# Side-chain replacements in a minibinder against Methanosarcina serine acetyltransferase

Target, serine acetyltransferase: MSKVTIFFLNISFKLIFWYRISRYCYLKSKMTRRALVFIKYRQYLLGGNEIDYRAKLGKEIKFAHPSGVIIGAGVVIEDKVTIFQQTTFGSHGHKDEPKSYPTIKQGAIIYSGAKVIGGITVHENAVIGANSVVLIDVPKNSTAVGIPAKIIE

Starting binder, 71 residues: EDMFEQTFNLGDYEMTLKEFLANVDDFKEEGFGEEYEKFKEKLEELYKKGEFSLDKVMEALIAFLEEIASQ

Here is the predicted structure of the unmutated complex.
Amino acid sequence: MSKVTIFFLNISFKLIFWYRISRYCYLKSKMTRRALVFIKYRQYLLGGNEIDYRAKLGKEIKFAHPSGVIIGAGVVIEDKVTIFQQTTFGSHGHKDEPKSYPTIKQGAIIYSGAKVIGGITVHENAVIGANSVVLIDVPKNSTAVGIPAKIIE
Amino acid sequence: EDMFEQTFNLGDYEMTLKEFLANVDDFKEEGFGEEYEKFKEKLEELYKKGEFSLDKVMEALIAFLEEIASQ
């Protein structure tokens, strides 16, 4: 199988491809909700992933293992973020808070099983440990682990 | 010269039409072969008319997705 063919059979690339398509259609205001839902189910069939077309994903996002990744509508993920399997980026649902979805800054690494919830910021090159539940801001170049996650020293 | 070697950008990714279609051709084997072939014919028409652009390719893809989503 050619190198180009292997590249386009890569589930990570297909996941981003369909997100980019859905984003394009959303911004053009030309596609029906039925078609957008169809694209969403396509992502699900690729490994149980769900990337909301309203989410803002930067360049060179790496899905190390594209399975079970959930990215909610208000999420912002900047360039060169690495995302492992079974991770969730979502809202806390608290009515009294103006920002409800997280922002993941450039170069951060989100290890498998992590849940990043609420209007927090995971700063540049921060590391989120596996199976952590992150409800607080994580400083640049720092590591957060645990349930609930704490910055480790 | 070759339609499949035409390049365009989808967001931050530069790709050829061949590469683009490799992400879409799964539908041929999923029961949407007729619809997929109509989509490819539309692309060939655009190419022959000199109207081959990202926007036109995306319009054709959207029409294809709308058609199969309605089933």

The site was a mostly helical surface of the target, with hydrophobic residues (F17, W18, I21, Y24, F38) lying among basic ones (K14, R20, K30, R34, R42). The binder met it mainly through helices 1 and 3, with further contacts from two strands. All structures and binding outcomes here were computed, and none was measured experimentally.

Each variant was made from the current lead, the best design up to that point, and compared with it. Residues belong to the binder unless labelled as the target's.

## Y13D+E66N

Y13, on strand 2, only grazed target F13, I16 and R20, while E66, on helix 3, lay against target T32 and hydrogen-bonded to it. The variant's predicted grip neither tightened nor loosened appreciably, and it was not kept.

D13 formed a salt bridge with target R20, and N66 retained the hydrogen bond. Elsewhere, E59 paired with target K30 and A22 lost a backbone hydrogen bond to target K14, so gains and losses may have cancelled.

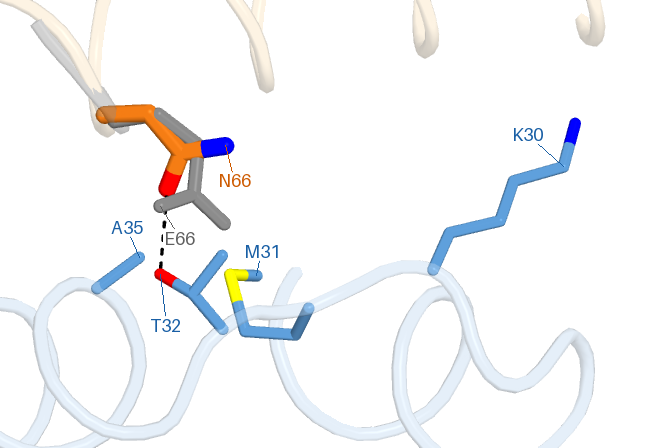
E66N beside target K30, M31 and T32, with the old side chain gray, the new one orange and target residues blue. Each close-up shows one of several predicted models, with close polar atoms joined by dashes; the description keeps to bonds found in a majority of the models.

## N23R

N23, on helix 1, rested against target F13 and F17. The replacement produced weaker predicted binding and was dropped.

R23 kept both contacts and reached target K14, but A22 lost its hydrogen bond to that lysine and F20 left target I21. Bringing two positive charges together was a plausible cause.

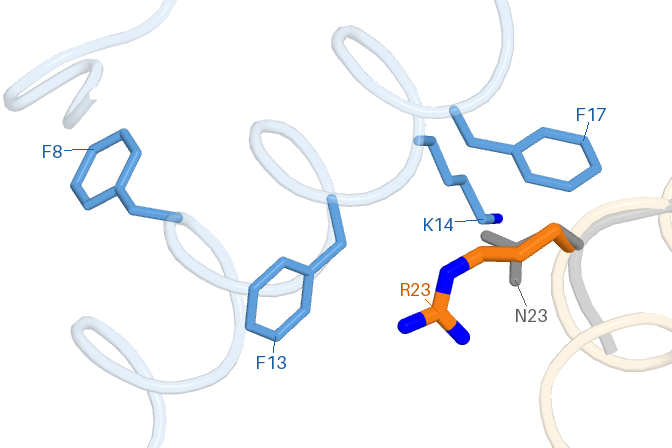
N23R with target F13, K14 and F17.

## D12W+D26Y

The loop residue D12 touched target K59, and D26, on helix 1, formed salt bridges with target K14 and R42. These replacements were expected to leave the binder less able to bind, and were discarded.

W12 lay against target R20, I21 and Y24, while L10 lost the first two of those partners. Y26 made only glancing contacts. Losing the salt bridges may have outweighed the new packing, although neither replacement was tested alone.

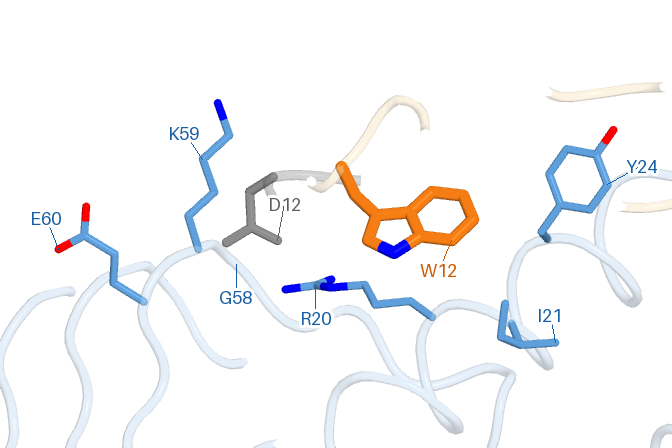
D12W with target R20, I21, Y24 and K59.

## D26W+F27V

D26 paired with target K14 and R42, and its neighbour F27 contacted target W18, F38 and R42. By the model's reckoning, this variant was a weaker binder than the current lead, which stayed in place.

W26 lay against target Y41, R42 and L45, but V27 had no consistent partner and E30 lost its salt bridge to target R42. Helix 1 thus gave up both charge pairing and packing, either of which could have caused the decline.

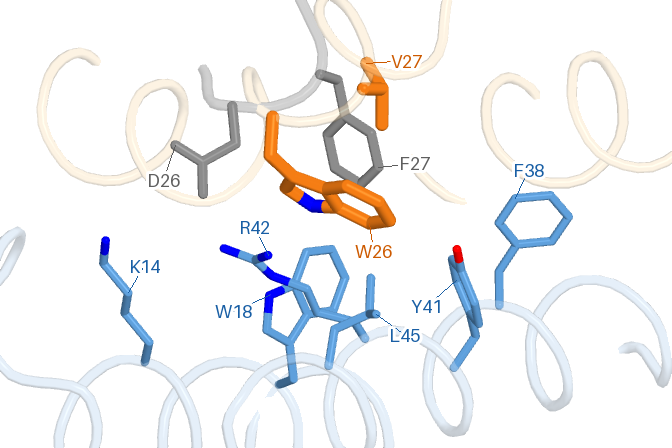
D26W+F27V with target W18, F38, Y41, R42 and L45.

## F27W

F27, which touched target W18, F38 and R42, was next replaced alone. Predicted affinity worsened, and phenylalanine was retained.

W27 contacted target F38 and R42 but not W18, and binder F20 lost target I21. The larger ring probably fitted poorly beside the target's aromatic side chains.

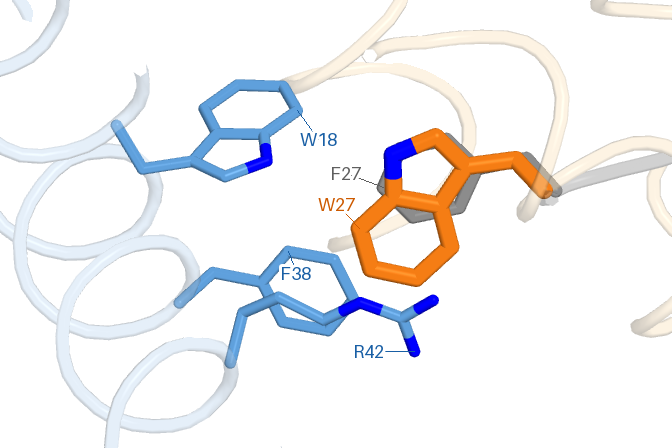
F27W with target W18, F38 and R42.

## L10W+S70Q

L10, on strand 1, sat against target F17, R20 and I21, while S70, on helix 3, brushed target R34. The pair destabilized the modelled complex and was set aside.

W10 had the same partners as leucine, and Q70 made fuller contact with target R34. Some packing was gained elsewhere, but F20 left target I21 and hydrogen bonds to target K14 and T32 disappeared. The added bulk may have shifted the binder's seating.

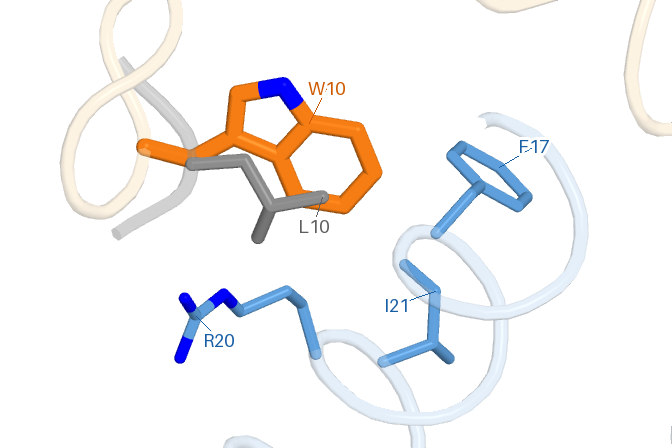
L10W with target F17, R20 and I21.

## V24I+F27I

On helix 1, V24 touched target F17, and F27 touched target W18, F38 and R42. The predicted grip tightened, and this variant became the current lead.

I24 reached both target F17 and W18, while I27 kept target W18 and F38. E59 also gained a salt bridge with target K30. Two branched aliphatic side chains may have matched this aromatic patch better, but their separate contributions were unknown.

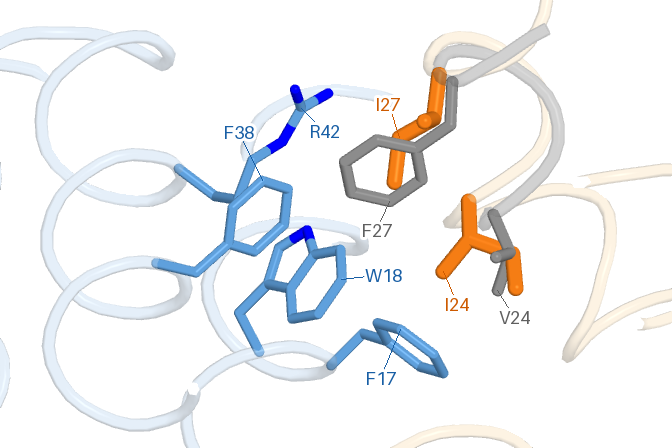
V24I+F27I with target F17, W18, F38 and R42.

## M58Q

M58, on helix 3, lay against target I21 and Y24. The replacement produced far weaker predicted binding and was rejected.

The variant could not be placed reliably on the target, so its contacts could not be read. Glutamine is close to methionine in size, which suggested that its polar amide was unsuited to this hydrophobic surface.

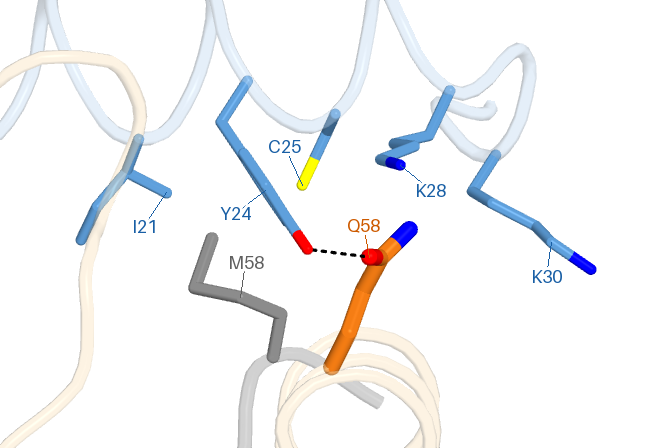
M58Q with target I21, Y24 and C25.

## D26E+E30A

D26 formed salt bridges with target K14 and R42, and E30, a turn along helix 1, shared that arginine. The variant was expected to be far less able to bind and was not carried forward.

No dependable bound arrangement emerged. Lengthening one acid and removing the other may have broken up the charge network, although the loss could not be assigned to either change.

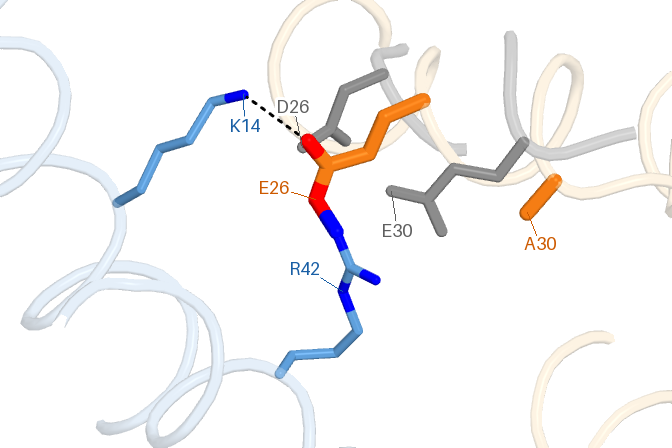
D26E+E30A with target K14 and R42.

## N23Y+E66K

N23 touched target F13 and F17. In the current lead, E66 hydrogen-bonded to target T32 and formed a salt bridge with target R34. The model rated the variant a weaker binder, so the lead was unchanged.

Y23 kept both aromatic partners, whereas K66 merely rested on target T32. Either the lost polar contacts or the bulkier residue at position 23 could have been responsible.

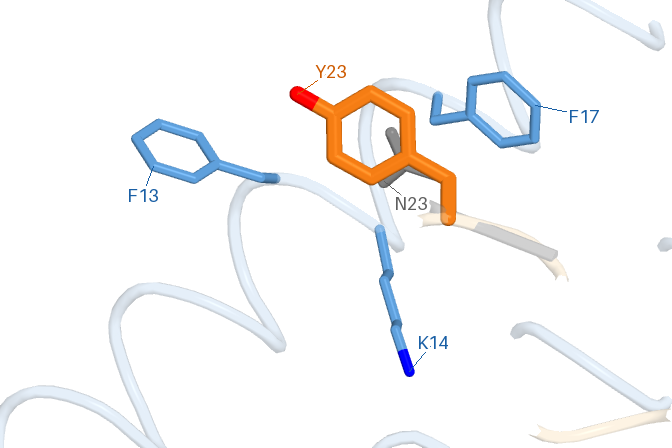
N23Y with target F13, K14 and F17.

## L54T+E66R

On helix 3, L54 contacted target Y24, and E66 engaged target T32 and R34. Predicted affinity was roughly maintained, and the current lead was kept.

T54 still touched target Y24. R66 lay against target T32 without the hydrogen bond or salt bridge, and I62 gained target A35. This suggested that the acid at position 66 was dispensable, at least alongside T54.

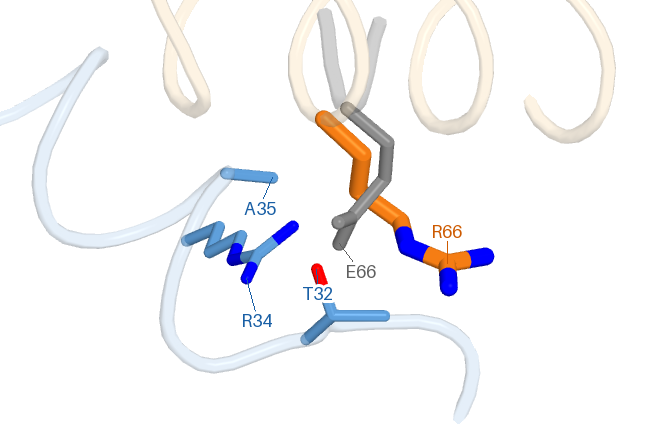
E66R with target T32, R34 and A35.

## I27F+L54K

I27 sat against target W18 and F38, and L54 against target Y24. The replacements greatly destabilized the modelled complex and were dropped.

The restored F27 contacted target W18, F38 and R42, K54 stayed on target Y24, and helix 3 gained other contacts. These changes did not explain the decline. Lysine may have been unfavourable near a basic surface, but its effect was not isolated.

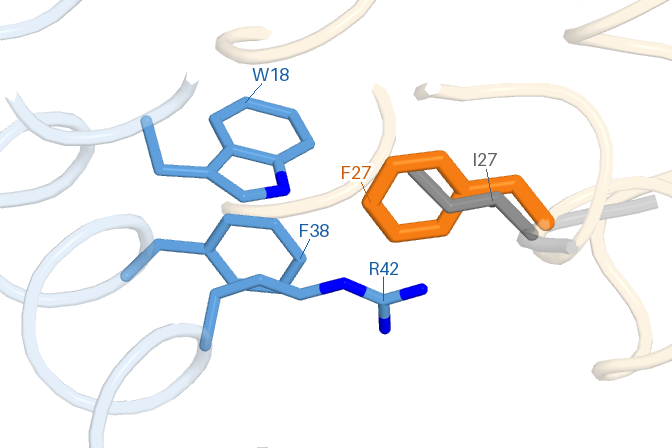
I27F with target W18, F38 and R42.

## I27V+L61V

I27 contacted target W18 and F38, while L61, on helix 3, touched target I21. The predicted grip loosened, and neither replacement was kept.

V27 only skimmed target F38 and R42, and V61 made no persistent contact. The valines were probably too short to span the gap to the target.

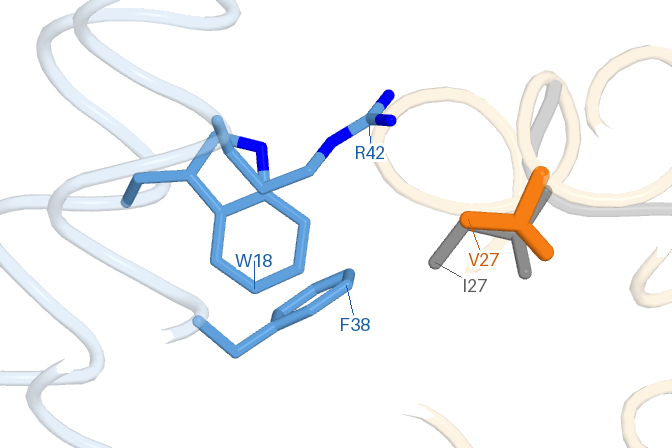
I27V with target W18, F38 and R42.

## I62L

I62, on helix 3, rested on target C25. The replacement produced essentially unaltered predicted binding, so isoleucine stayed.

L62 kept target C25 and added target K30, with small contact changes elsewhere. The position appeared to accept either branching pattern in a hydrophobic side chain of this size.

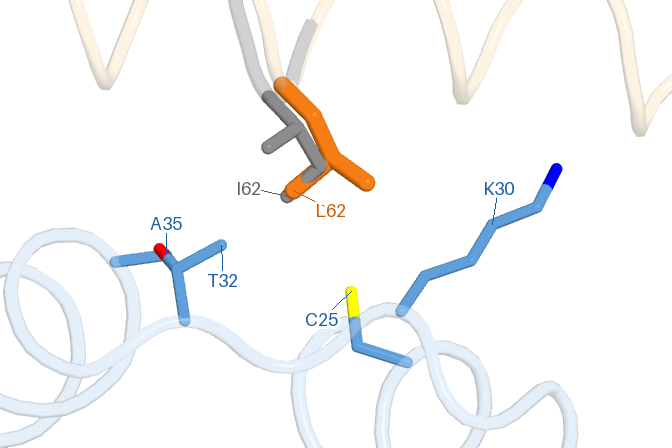
I62L with target C25, K30, T32 and A35.

## A69M

A69, near the end of helix 3, touched only target R34 in the current lead. The replacement was expected to leave the binder better able to bind, and the variant became the current lead.

M69 reached target R34, V37 and F38. Contacts elsewhere were both gained and lost, but the likeliest explanation was that a long, flexible side chain covered hydrophobic surface that alanine had left open.

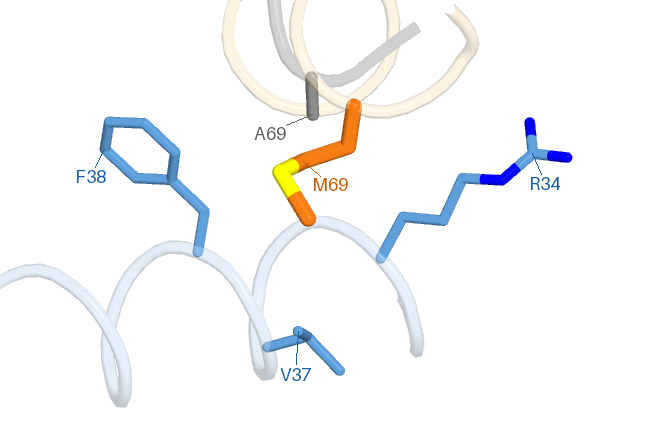
A69M with target R34, V37 and F38.

## D12G+L65M

D12 now formed a salt bridge with target R20, touched target K59 and hydrogen-bonded to the backbone of target E60. L65, on helix 3, lay against target A35, F38 and I39. By the model's reckoning, the variant was a stronger binder than the current lead and took its place.

G12 retained only a faint contact with target K59, and M65 had the same partners as leucine. F20 regained target I21. The contacts did not readily explain the gain, though a more flexible loop or a closer methionine fit may have helped.

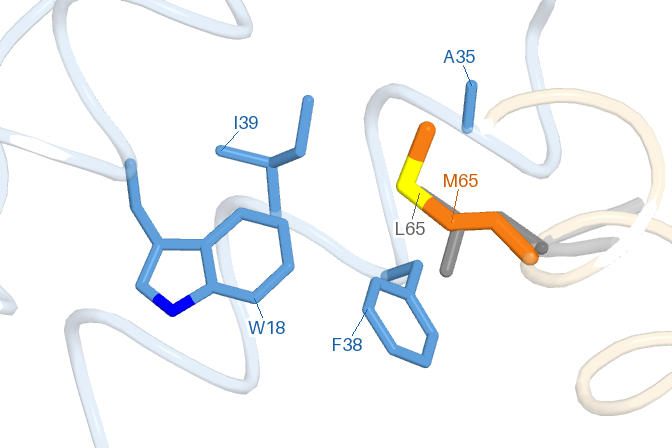
L65M with target W18, A35, F38 and I39.

## Y13E

Y13 lay against target R20 in the current lead. Predicted affinity stayed about level, and the replacement was not adopted.

E13 formed a salt bridge with that arginine, as D13 had earlier. Exchanging packing for a charge pair apparently brought no net benefit, perhaps because water competed for the charged groups.

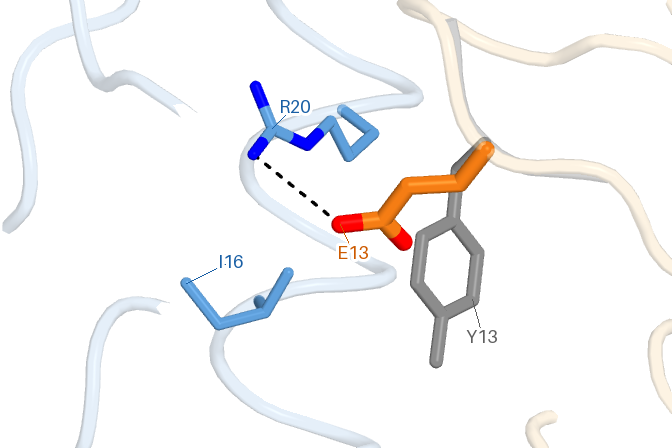
Y13E with target I16 and R20.

## The final design and what the predictions favored

The best design carried D12G+V24I+F27I+L65M+A69M and was predicted to bind far better than the starting binder, with a confidently modelled interface.

Final binder: EDMFEQTFNLGGYEMTLKEFLANIDDIKEEGFGEEYEKFKEKLEELYKKGEFSLDKVMEALIAFMEEIMSQ

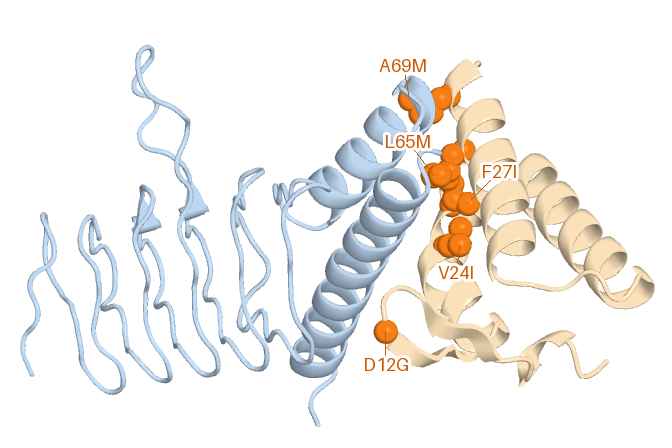
The final complex, with the target pale blue, the binder pale orange and side chains that differ from the start as orange spheres.

The predictions favored aliphatic side chains long enough to reach the target's hydrophobic surface. On helix 1, these were isoleucines at positions 24 and 27, facing target F17, W18 and F38. On helix 3, M58 and L61 covered the patch around target I21 and Y24, isoleucine or leucine at 62 met target C25, and M65 and M69 lay around target F38. Of the retained replacements, only A69M was shown to help on its own.

They also favored keeping the acids D26 and E30 opposite target K14 and R42, and the small, neutral N23. Salt bridges from positions 12, 13 and 66 appeared optional.

The predictions argued against glutamine at 58, arginine at 23 and tryptophan at 27. Less directly, because the evidence came from paired replacements, they also disfavored aromatic residues at 23 or 26, valine at 27 or 61, tryptophan at 10 or 12, and lysine at 54.